User: The target is a polymerase nucleotidyl transferase domain-containing protein from Hyphomicrobiales.

Target sequence: MNVRPNHGVFAHENAALDAVVARLRDALDPREIWLFGSRARGESRADSDFDLLVVAKRGGVFGSDDYEMVDAPLNGSGVGCDIVPCSAEDFEDGAALPTSFVSRILREGRKLYDAGSP

Starting nanobody, numbered sequentially along the chain: EVQLVESGGGLVQPGGSLRLSCAASGFKFPPFTEGWFRQAPGQEREFVALILIRYGFTDYSDSARGRFTISRDNAKNTVYLQMNSLKPEDTGVYFCAAGSRLSHLSPRRYDYWGQGTQVTVSS

Predicted complex (target, then binder):
């Protein structure tokens, strides 16, 4: 049985992920974007969703409850993503707690974007 | 209208076990986070356990870790707290809570609360 790869209108998974990151960056001006979940752990199938944590800048355009706003930039991509918005404050509070979900993402995840990096 | 209804509390001897249930109804979408808090007389509500429903991620207070297990039955929209090796200091009213934020230990991060169920651990 052939699994349908999760790259939507894009040629390959890497191209799909790069495009998703660019859309989120351009629309939301986030501080950071992290990949987590099965794809970050190397346990995914080709049709698995991308699990993304999108961290807002302090005073940025979105907060931790803005699920619709962070999903909207991906309309029409056909790429299956589960996007979790996170304020800078909630991210920093979570990072200070070793057992938190944020701390798991920091250990097991992969940073895809950082506004402070070239 | 959102409702969270706890059940399963009661009187148990030290070392005993109880299973609490929290049945959720009225949500348009499943909450992102569900958790358990407890409150002893004269004390503030304290965090016990949480689950991120979409990811099955769980976390516990130091006092609960290793003795309590949070779980969820998605078909029934019900969250459970299995409490083993109960101690007198576990006595209190146990509240189910739900929220949309990436979870935190603070009660203020939770938007919906049940009325609570009493757990008493005594000889």
């Amino acid at each position: 049985m052939n699994v349908r790869p999760n790259h939507g209108v894009f040629a390959h998974e890497n191209a799909a992920l790069d495009a998703v990151v660019a859309r989120l960056r351009d629309a939301l001006d986030p501080r950071e974007i992290w990949l987590f979940g099965s794809r970050a752990r190397g346990e995914s199938r080709a049709d698995s969703d991308f699990d993304l944590l999108v961290v807002a800048k302090r005073g940025g355009v979105f907060g931790s409850d803005d699920y619709e706003m962070v999903d909207a930039p991906l309309n029409g991509s056909g790429v299956g993503c589960d996007i979790v918005p996170c304020s800078a404050e909630d991210f920093e509070d979570g990072a200070a707690l070793p057992t938190s979900f944020v701390s798991r993402i920091l250990r097991e995840g992969r940073k895809l974007y950082d506004a402070g990096s070239p | 209208e959102v409702q969270l209804v706890e059940s399963g509390g009661g009187l148990v001897q030290p070392g005993g076990s109880l299973r609490l249930s929290c049945a959720a109804s009225g949500f348009k979408f499943p909450p992102f986070t569900e958790g358990w808090f407890r409150q002893a007389p004269g004390q503030e509500r304290e965090f016990v356990a949480l689950i991120l429903i979409r990811y099955g991620f769980t976390d516990y207070s130091d006092s609960a870790r290793g003795r309590f297990t949070i779980s969820r039955d998605n078909a029934k929209n019900t969250v459970y707290l299995q409490m083993n090796s109960l101690k007198p200091e576990d006595t209190g009213v146990y509240f189910c809570a739900a929220g949309s934020r990436l979870s935190h230990l603070s009660p203020r991060r939770y938007d919906y609360w049940g009325q609570g169920t009493q757990v008493t651990v005594s000889s």

Reply: All structures and binding outcomes here are computed predictions, not laboratory measurements.

User: What happens with tyrosine in place of Arg101 and valine in place of Leu102 in the binder's CDR3?

Reply: Predicted binding is much weaker, so the starting nanobody remains the parent sequence. Arg101 lies against target Ser64 and forms a salt bridge with target Asp90, while Leu102 touches target Cys86 and Phe101. The variant cannot be placed reliably. Losing either the charge or some hydrophobic bulk could be responsible.

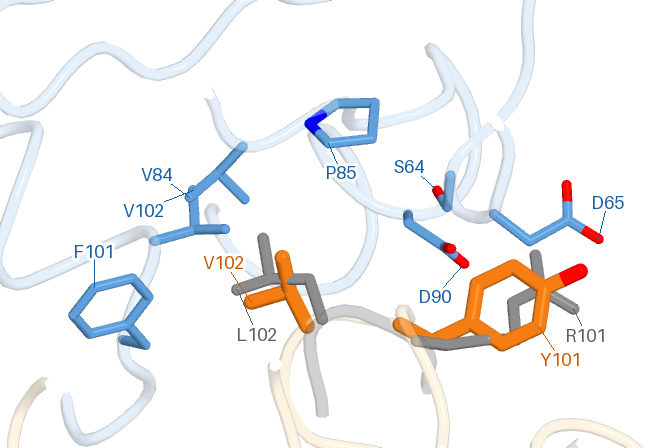
Tyrosine and valine in place of Arg101 and Leu102 near target Ser64, Asp90 and Phe101, with old side chains gray, new ones orange and target residues blue. Here and below, any dashes link polar atoms that lie close in one sampled model; the text counts only contacts that most of the models share.

User: And leucine in place of Phe57, in CDR2?

Reply: This design scores far below the parent sequence. Phe57 rests against target Ser100, Phe101 and Arg104, whereas leucine yields no dependable binding arrangement. That patch probably needs a broad, flat ring as well as hydrophobicity.

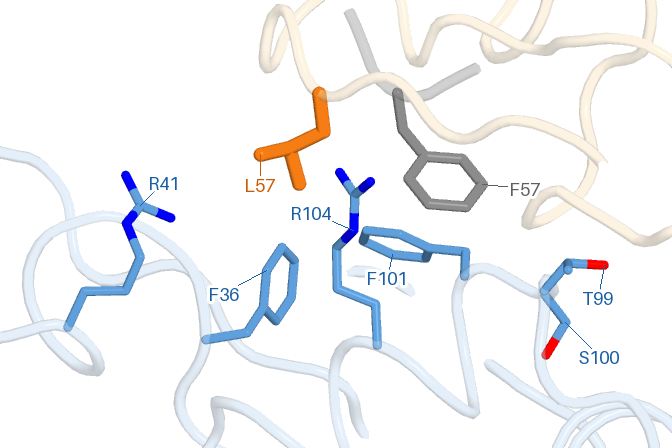
Leucine in place of Phe57, near target Ser100, Phe101 and Arg104.

User: What about isoleucine in place of Phe32 in CDR1, with tryptophan in place of Leu52 in CDR2?

Reply: The pair makes predicted binding far weaker. Phe32 contacts target Tyr67 and Val84, and Leu52 meets target Phe101, but the variant's placement is uncertain. Isoleucine may leave a gap, or tryptophan may crowd the interface.

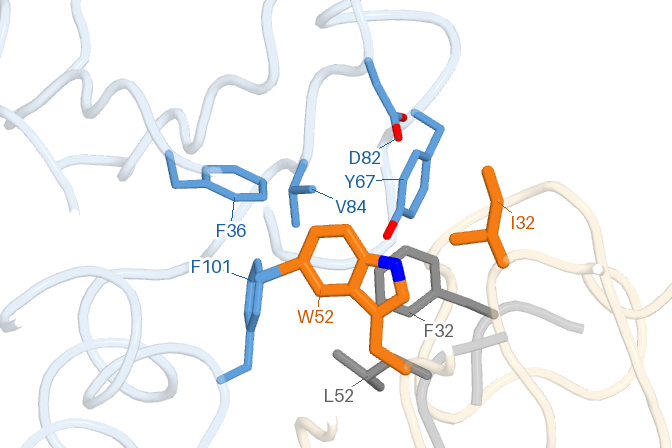
Isoleucine and tryptophan in place of Phe32 and Leu52, near target Tyr67, Val84 and Phe101.

User: How does lysine in place of Arg54 in CDR2 fare, with serine in place of Gly99 in CDR3?

Reply: Predicted binding is stronger, and this becomes the parent sequence. Lysine keeps arginine's packing and salt bridge with target Asp82, while neither residue at 99 has a steady target contact. The contacts do not explain the gain or show which change supplies it.

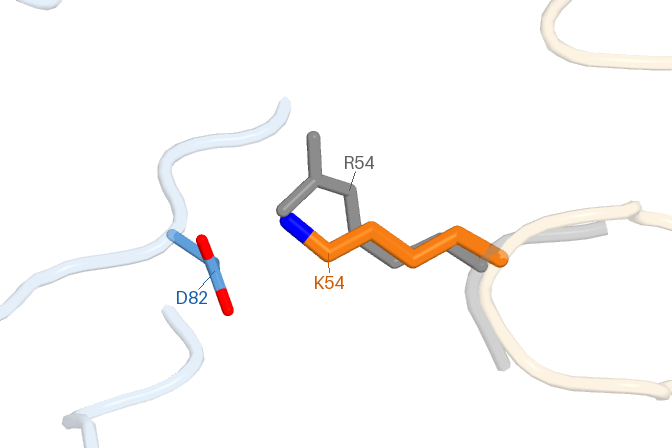
Lysine in place of Arg54, beside target Asp82.

User: Suppose CDR2 has phenylalanine in place of Tyr55 and tyrosine in place of Phe57.

Reply: That scores far below the parent sequence. Position 55 keeps target Phe36 and Val84 but trades Phe101 for Asp82. Position 57 keeps target Phe101 and Arg104 but loses target Ser100. Removing one hydroxyl and adding another may disturb how the rings sit around target Phe101.

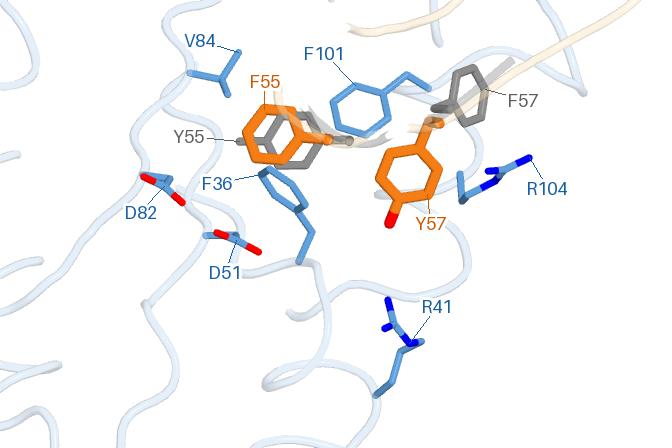
Phenylalanine and tyrosine in place of Tyr55 and Phe57, near target Phe36, Asp82, Phe101 and Arg104.

User: What does tyrosine in place of Leu102 do?

Reply: It leaves predicted binding much weaker. Leucine touches target Cys86 and Phe101; tyrosine touches Val84 and Phe101 and makes a backbone hydrogen bond to target Tyr67. New contacts appear elsewhere, including a salt bridge from binder Lys54 to target Asp51. However, binder Tyr55 loses target Val84, binder Leu105 loses target Leu97, and binder Ser100 loses its bond to Tyr67. The larger ring seems to unsettle its neighbors.

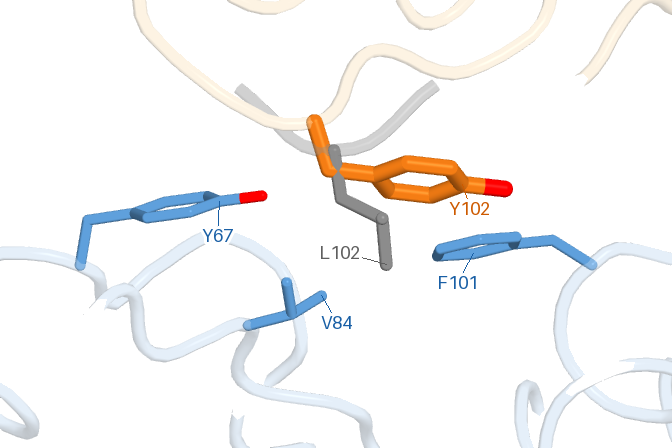
Tyrosine in place of Leu102 near target Tyr67, Val84 and Phe101, with the old binder overlaid on the new pose.

User: And isoleucine in place of Leu105, in CDR3?

Reply: This design scores above the parent sequence and replaces it. Both side chains lie against target Leu97. Isoleucine branches closer to the backbone, which might suit this hydrophobic contact, though the unchanged partner leaves the reason open.

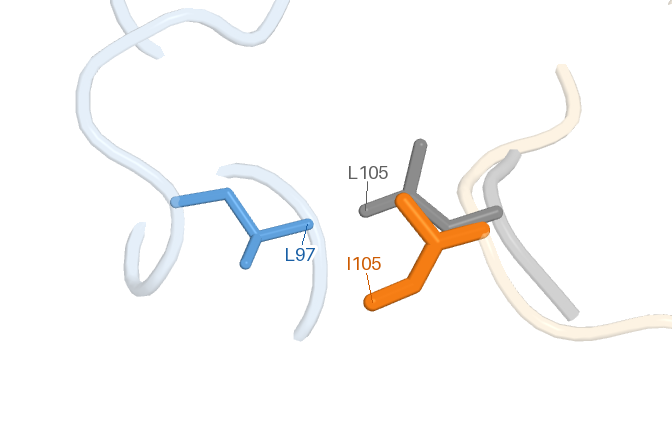
Isoleucine in place of Leu105, beside target Leu97.

User: What about valine in place of Arg101 and phenylalanine in place of Arg109, both in CDR3?

Reply: Predicted binding is far weaker. In the parent sequence, Arg101 lies along target Ser64 and Asp65, and Arg109 forms salt bridges with target Asp90 and Asp93. No reliable complex emerges for the variant, plausibly because it offers nonpolar groups to an acidic surface.

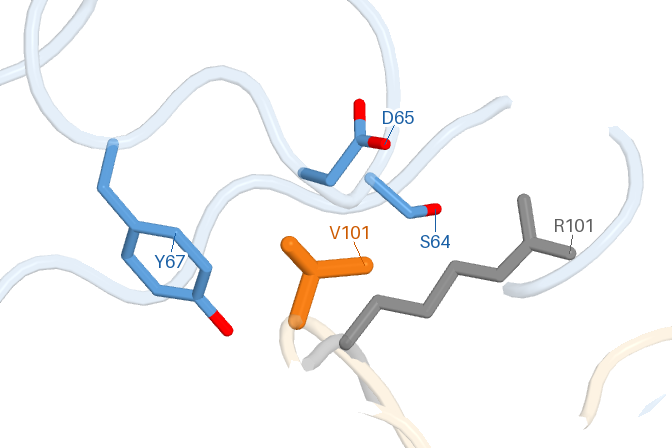
Valine in place of Arg101 near target Ser64, Asp65 and Tyr67, with the variant overlaid on the earlier pose.

User: How does isoleucine in place of Phe32 do alongside tyrosine in place of Leu52?

Reply: The combination scores far below the parent sequence. Phe32 normally meets target Tyr67 and Val84, and Leu52 target Phe101; the new contacts cannot be assigned with confidence. Both designs with Ile32 also enlarge position 52, so either position could be the cause.

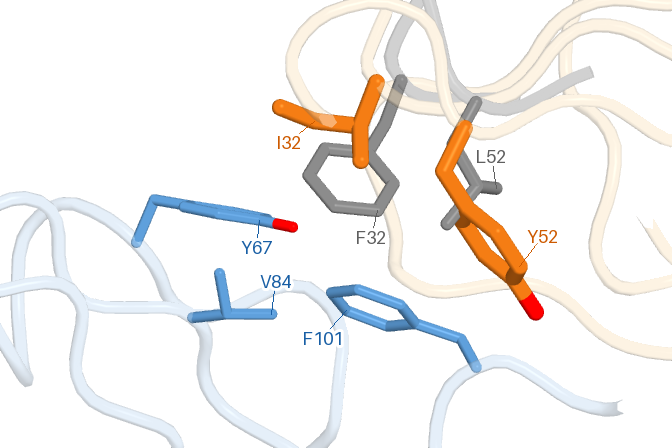
Isoleucine and tyrosine in place of Phe32 and Leu52, near target Tyr67, Val84 and Phe101.

User: And arginine in place of Lys54, with tyrosine in place of Phe57?

Reply: Much weaker binding is predicted. Arg54 retains the salt bridge to target Asp82. Tyr57 still touches target Ser100, Phe101 and Arg104 and adds a hydrogen bond to the backbone of target Thr99, but binder Arg65 loses its bond to that threonine. The exchange may be unfavorable, although the return to arginine could also contribute.

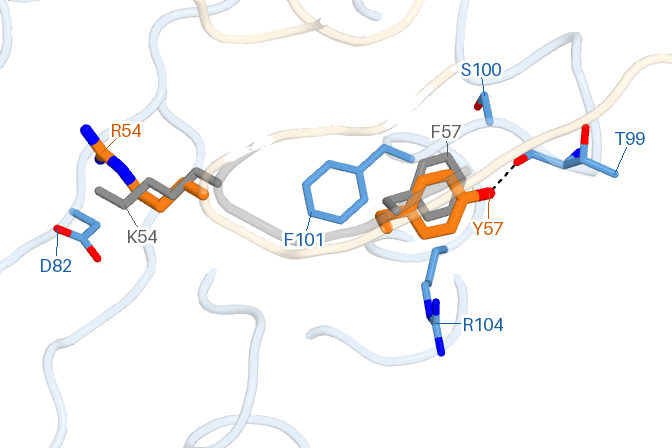
Arginine and tyrosine in place of Lys54 and Phe57, near target Asp82, Thr99 and Phe101.

User: What follows from asparagine in place of Leu102?

Reply: The design scores far below the parent sequence, where leucine now contacts target Val84 and Phe101. With asparagine, the binder has no convincing placement. The two are roughly similar in size, which suggests that a polar amide suits this hydrophobic patch poorly.

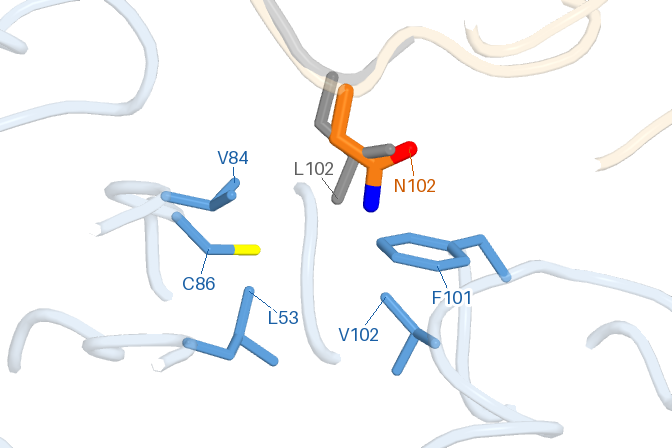
Asparagine in place of Leu102, near target Val84, Cys86 and Phe101.

User: Consider tyrosine in place of Leu102 with valine in place of Ile105.

Reply: Predicted binding is much weaker. Tyr102 keeps target Phe101 and gains a backbone hydrogen bond to target Tyr67 but loses Val84, while Val105 loses steady contact with target Leu97. The binder shifts: its Lys54 and Tyr55 pick up target Asp51 and give up packing against Asp82 and Val84, respectively. As with tyrosine alone, bulk at 102 may force a rearrangement.

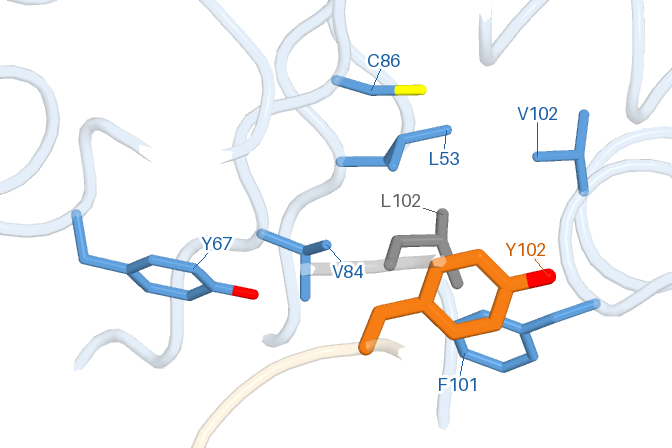
Tyrosine in place of Leu102, near target Tyr67, Val84 and Phe101.

User: What about asparagine in place of Ser106, in CDR3?

Reply: Stronger binding is predicted, and the change joins the parent sequence. Neither residue touches the target consistently, so direct contacts do not account for the gain.

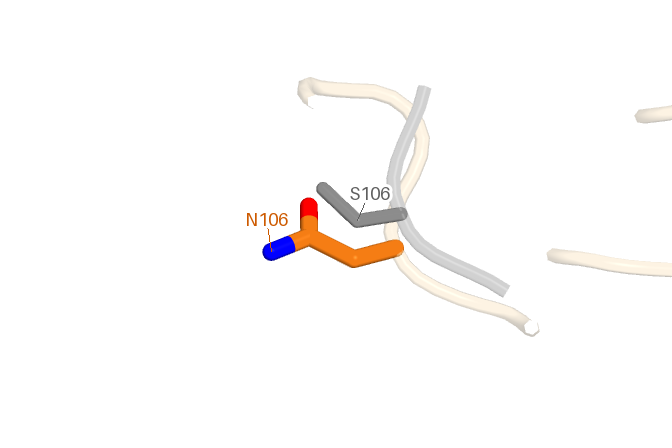
Asparagine in place of Ser106, with no target residue close enough to draw.

User: And aspartate in place of the binder's Ser100, also in CDR3?

Reply: It scores far below the parent sequence. Serine makes a backbone hydrogen bond to target Tyr67, whereas aspartate holds no lasting contact. Repulsion may contribute, since the acidic target Asp65 is close enough to hydrogen-bond with this serine in the starting design.

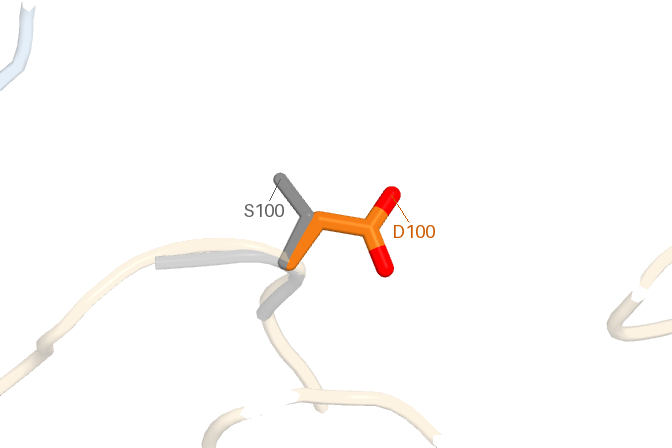
Aspartate in place of binder Ser100, with the old binder overlaid on the new pose and no target residue close enough to draw.

User: How does tryptophan in place of Leu102 compare?

Reply: Its predicted binding is much weaker. Tryptophan keeps target Val84 and reaches target Cys86, Asp90 and Val102, but gives up leucine's contact with target Phe101. Elsewhere, binder Tyr55 picks up target Asp51 and binder Arg101 gains a salt bridge to target Asp65, while binder His104 loses target Asp93. The double ring may be too large to sit where leucine does, and the added contacts do not compensate.

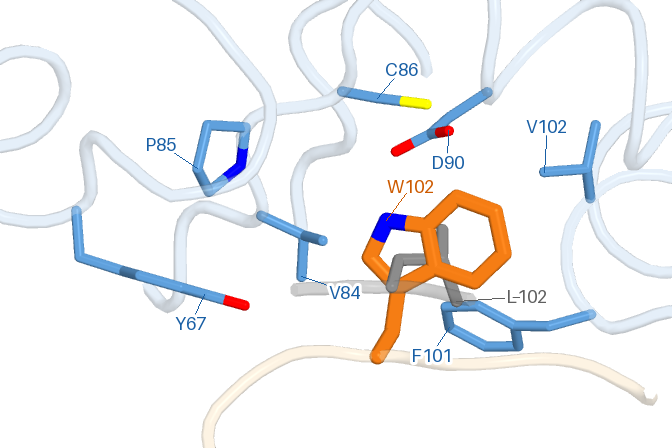
Tryptophan in place of Leu102, near target Val84, Cys86, Asp90 and Phe101.

User: And tyrosine in place of Phe32, with histidine in place of Leu102?

Reply: This pair scores far below the parent sequence. Phe32 lies against target Tyr67 and Val84, and Leu102 against target Val84 and Phe101, but the variant has no trustworthy arrangement. Both changes bring polar groups toward the hydrophobic surface around Val84, so either could be responsible.

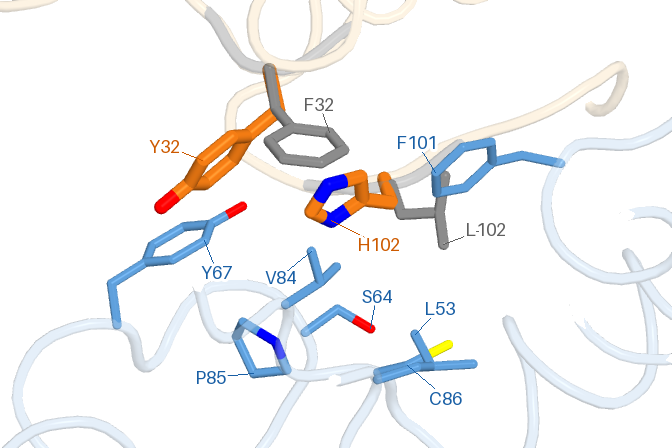
Tyrosine and histidine in place of Phe32 and Leu102 near target Tyr67, Val84 and Phe101, with the variant overlaid on the earlier pose.

User: What if the binder has tyrosine in place of both Phe57 and Ser100?

Reply: Predicted binding becomes far weaker. Tyr57 keeps the old ring's partners and again bonds to the backbone of target Thr99. Tyr100 preserves the backbone bond to target Tyr67, but binder Phe32 loses contact with that residue, perhaps through crowding. Every design with Tyr57 fares badly, though none isolates it.

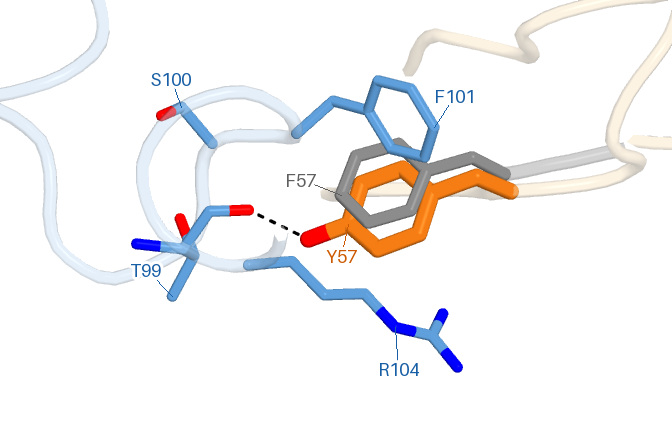
Tyrosine in place of Phe57, near target Thr99, Ser100, Phe101 and Arg104.

User: What about methionine in place of Glu34 in CDR1, with valine in place of Ser103 in CDR3?

Reply: The design scores above the parent sequence, and both changes are kept. Neither Glu34 nor Met34 contacts the target consistently, and Val103 only grazes target Asp90, where serine has no lasting contact. The contacts do not explain the gain, and neither change can be credited alone.

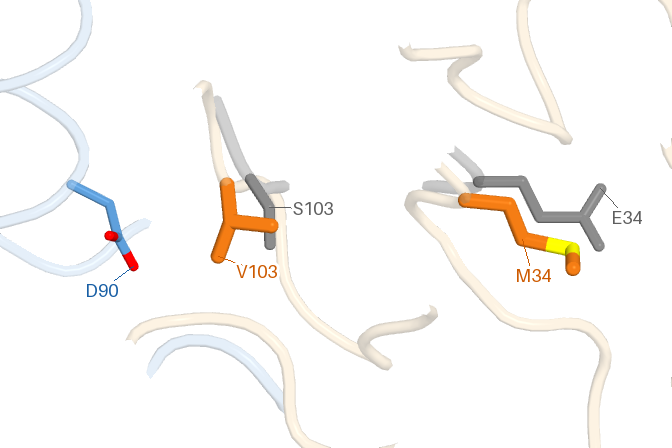
Methionine and valine in place of Glu34 and Ser103, with target Asp90 shown.

User: Which design ranks highest overall, and what does this target want from a binder?

Reply: The best carries Met34, Lys54, Ser99, Val103, Ile105 and Asn106. Its predicted binding is far stronger than the starting nanobody's, and its interface is modelled with confidence.

Final sequence: EVQLVESGGGLVQPGGSLRLSCAASGFKFPPFTMGWFRQAPGQEREFVALILIKYGFTDYSDSARGRFTISRDNAKNTVYLQMNSLKPEDTGVYFCAASSRLVHINPRRYDYWGQGTQVTVSS

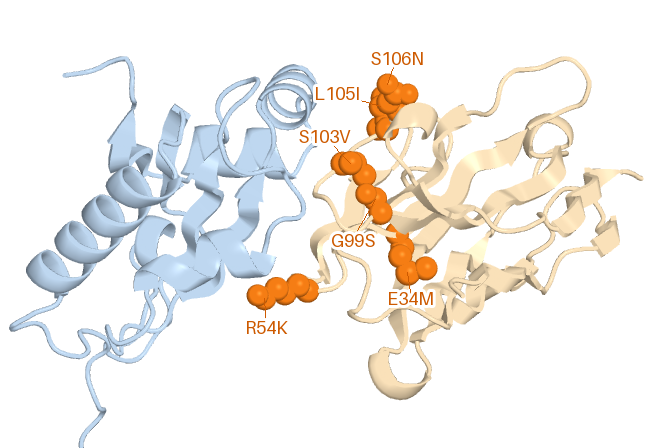
The whole final complex, with the target pale blue, the binder pale orange and the side chains that differ from the start as orange spheres.

The predictions favor a closely fitted hydrophobic center over target Val84 and Phe101, made by binder Phe32, Leu52, Tyr55, Phe57 and Leu102. The clearest preferences are leucine at 102 and an aromatic ring at 57, preferably phenylalanine. Positions 32, 52 and 55 change only in pairs, so their individual needs are less certain. Against target Leu97, isoleucine is favored over leucine at 105.

Around that center, the predictions favor positive side chains facing the target's acids: binder Lys54 at Asp82, Arg101 at Asp65 and Arg109 at Asp90. Hydrogen bonds complete the modelled interface, from binder Ser100 to target Asp65 and Tyr67, binder Asp59 to target Thr99, and binder His104 to the backbone of target Asp90 and Gly94.

They disfavor bulky or polar residues at binder position 102, leucine at 57 and aspartate at 100. Paired changes also argue against large rings at 52, tyrosine at 57 and nonpolar replacements for Arg101 and Arg109. The designs that score higher leave the center intact, with conservative changes at its edge or changes at positions that scarcely meet the target.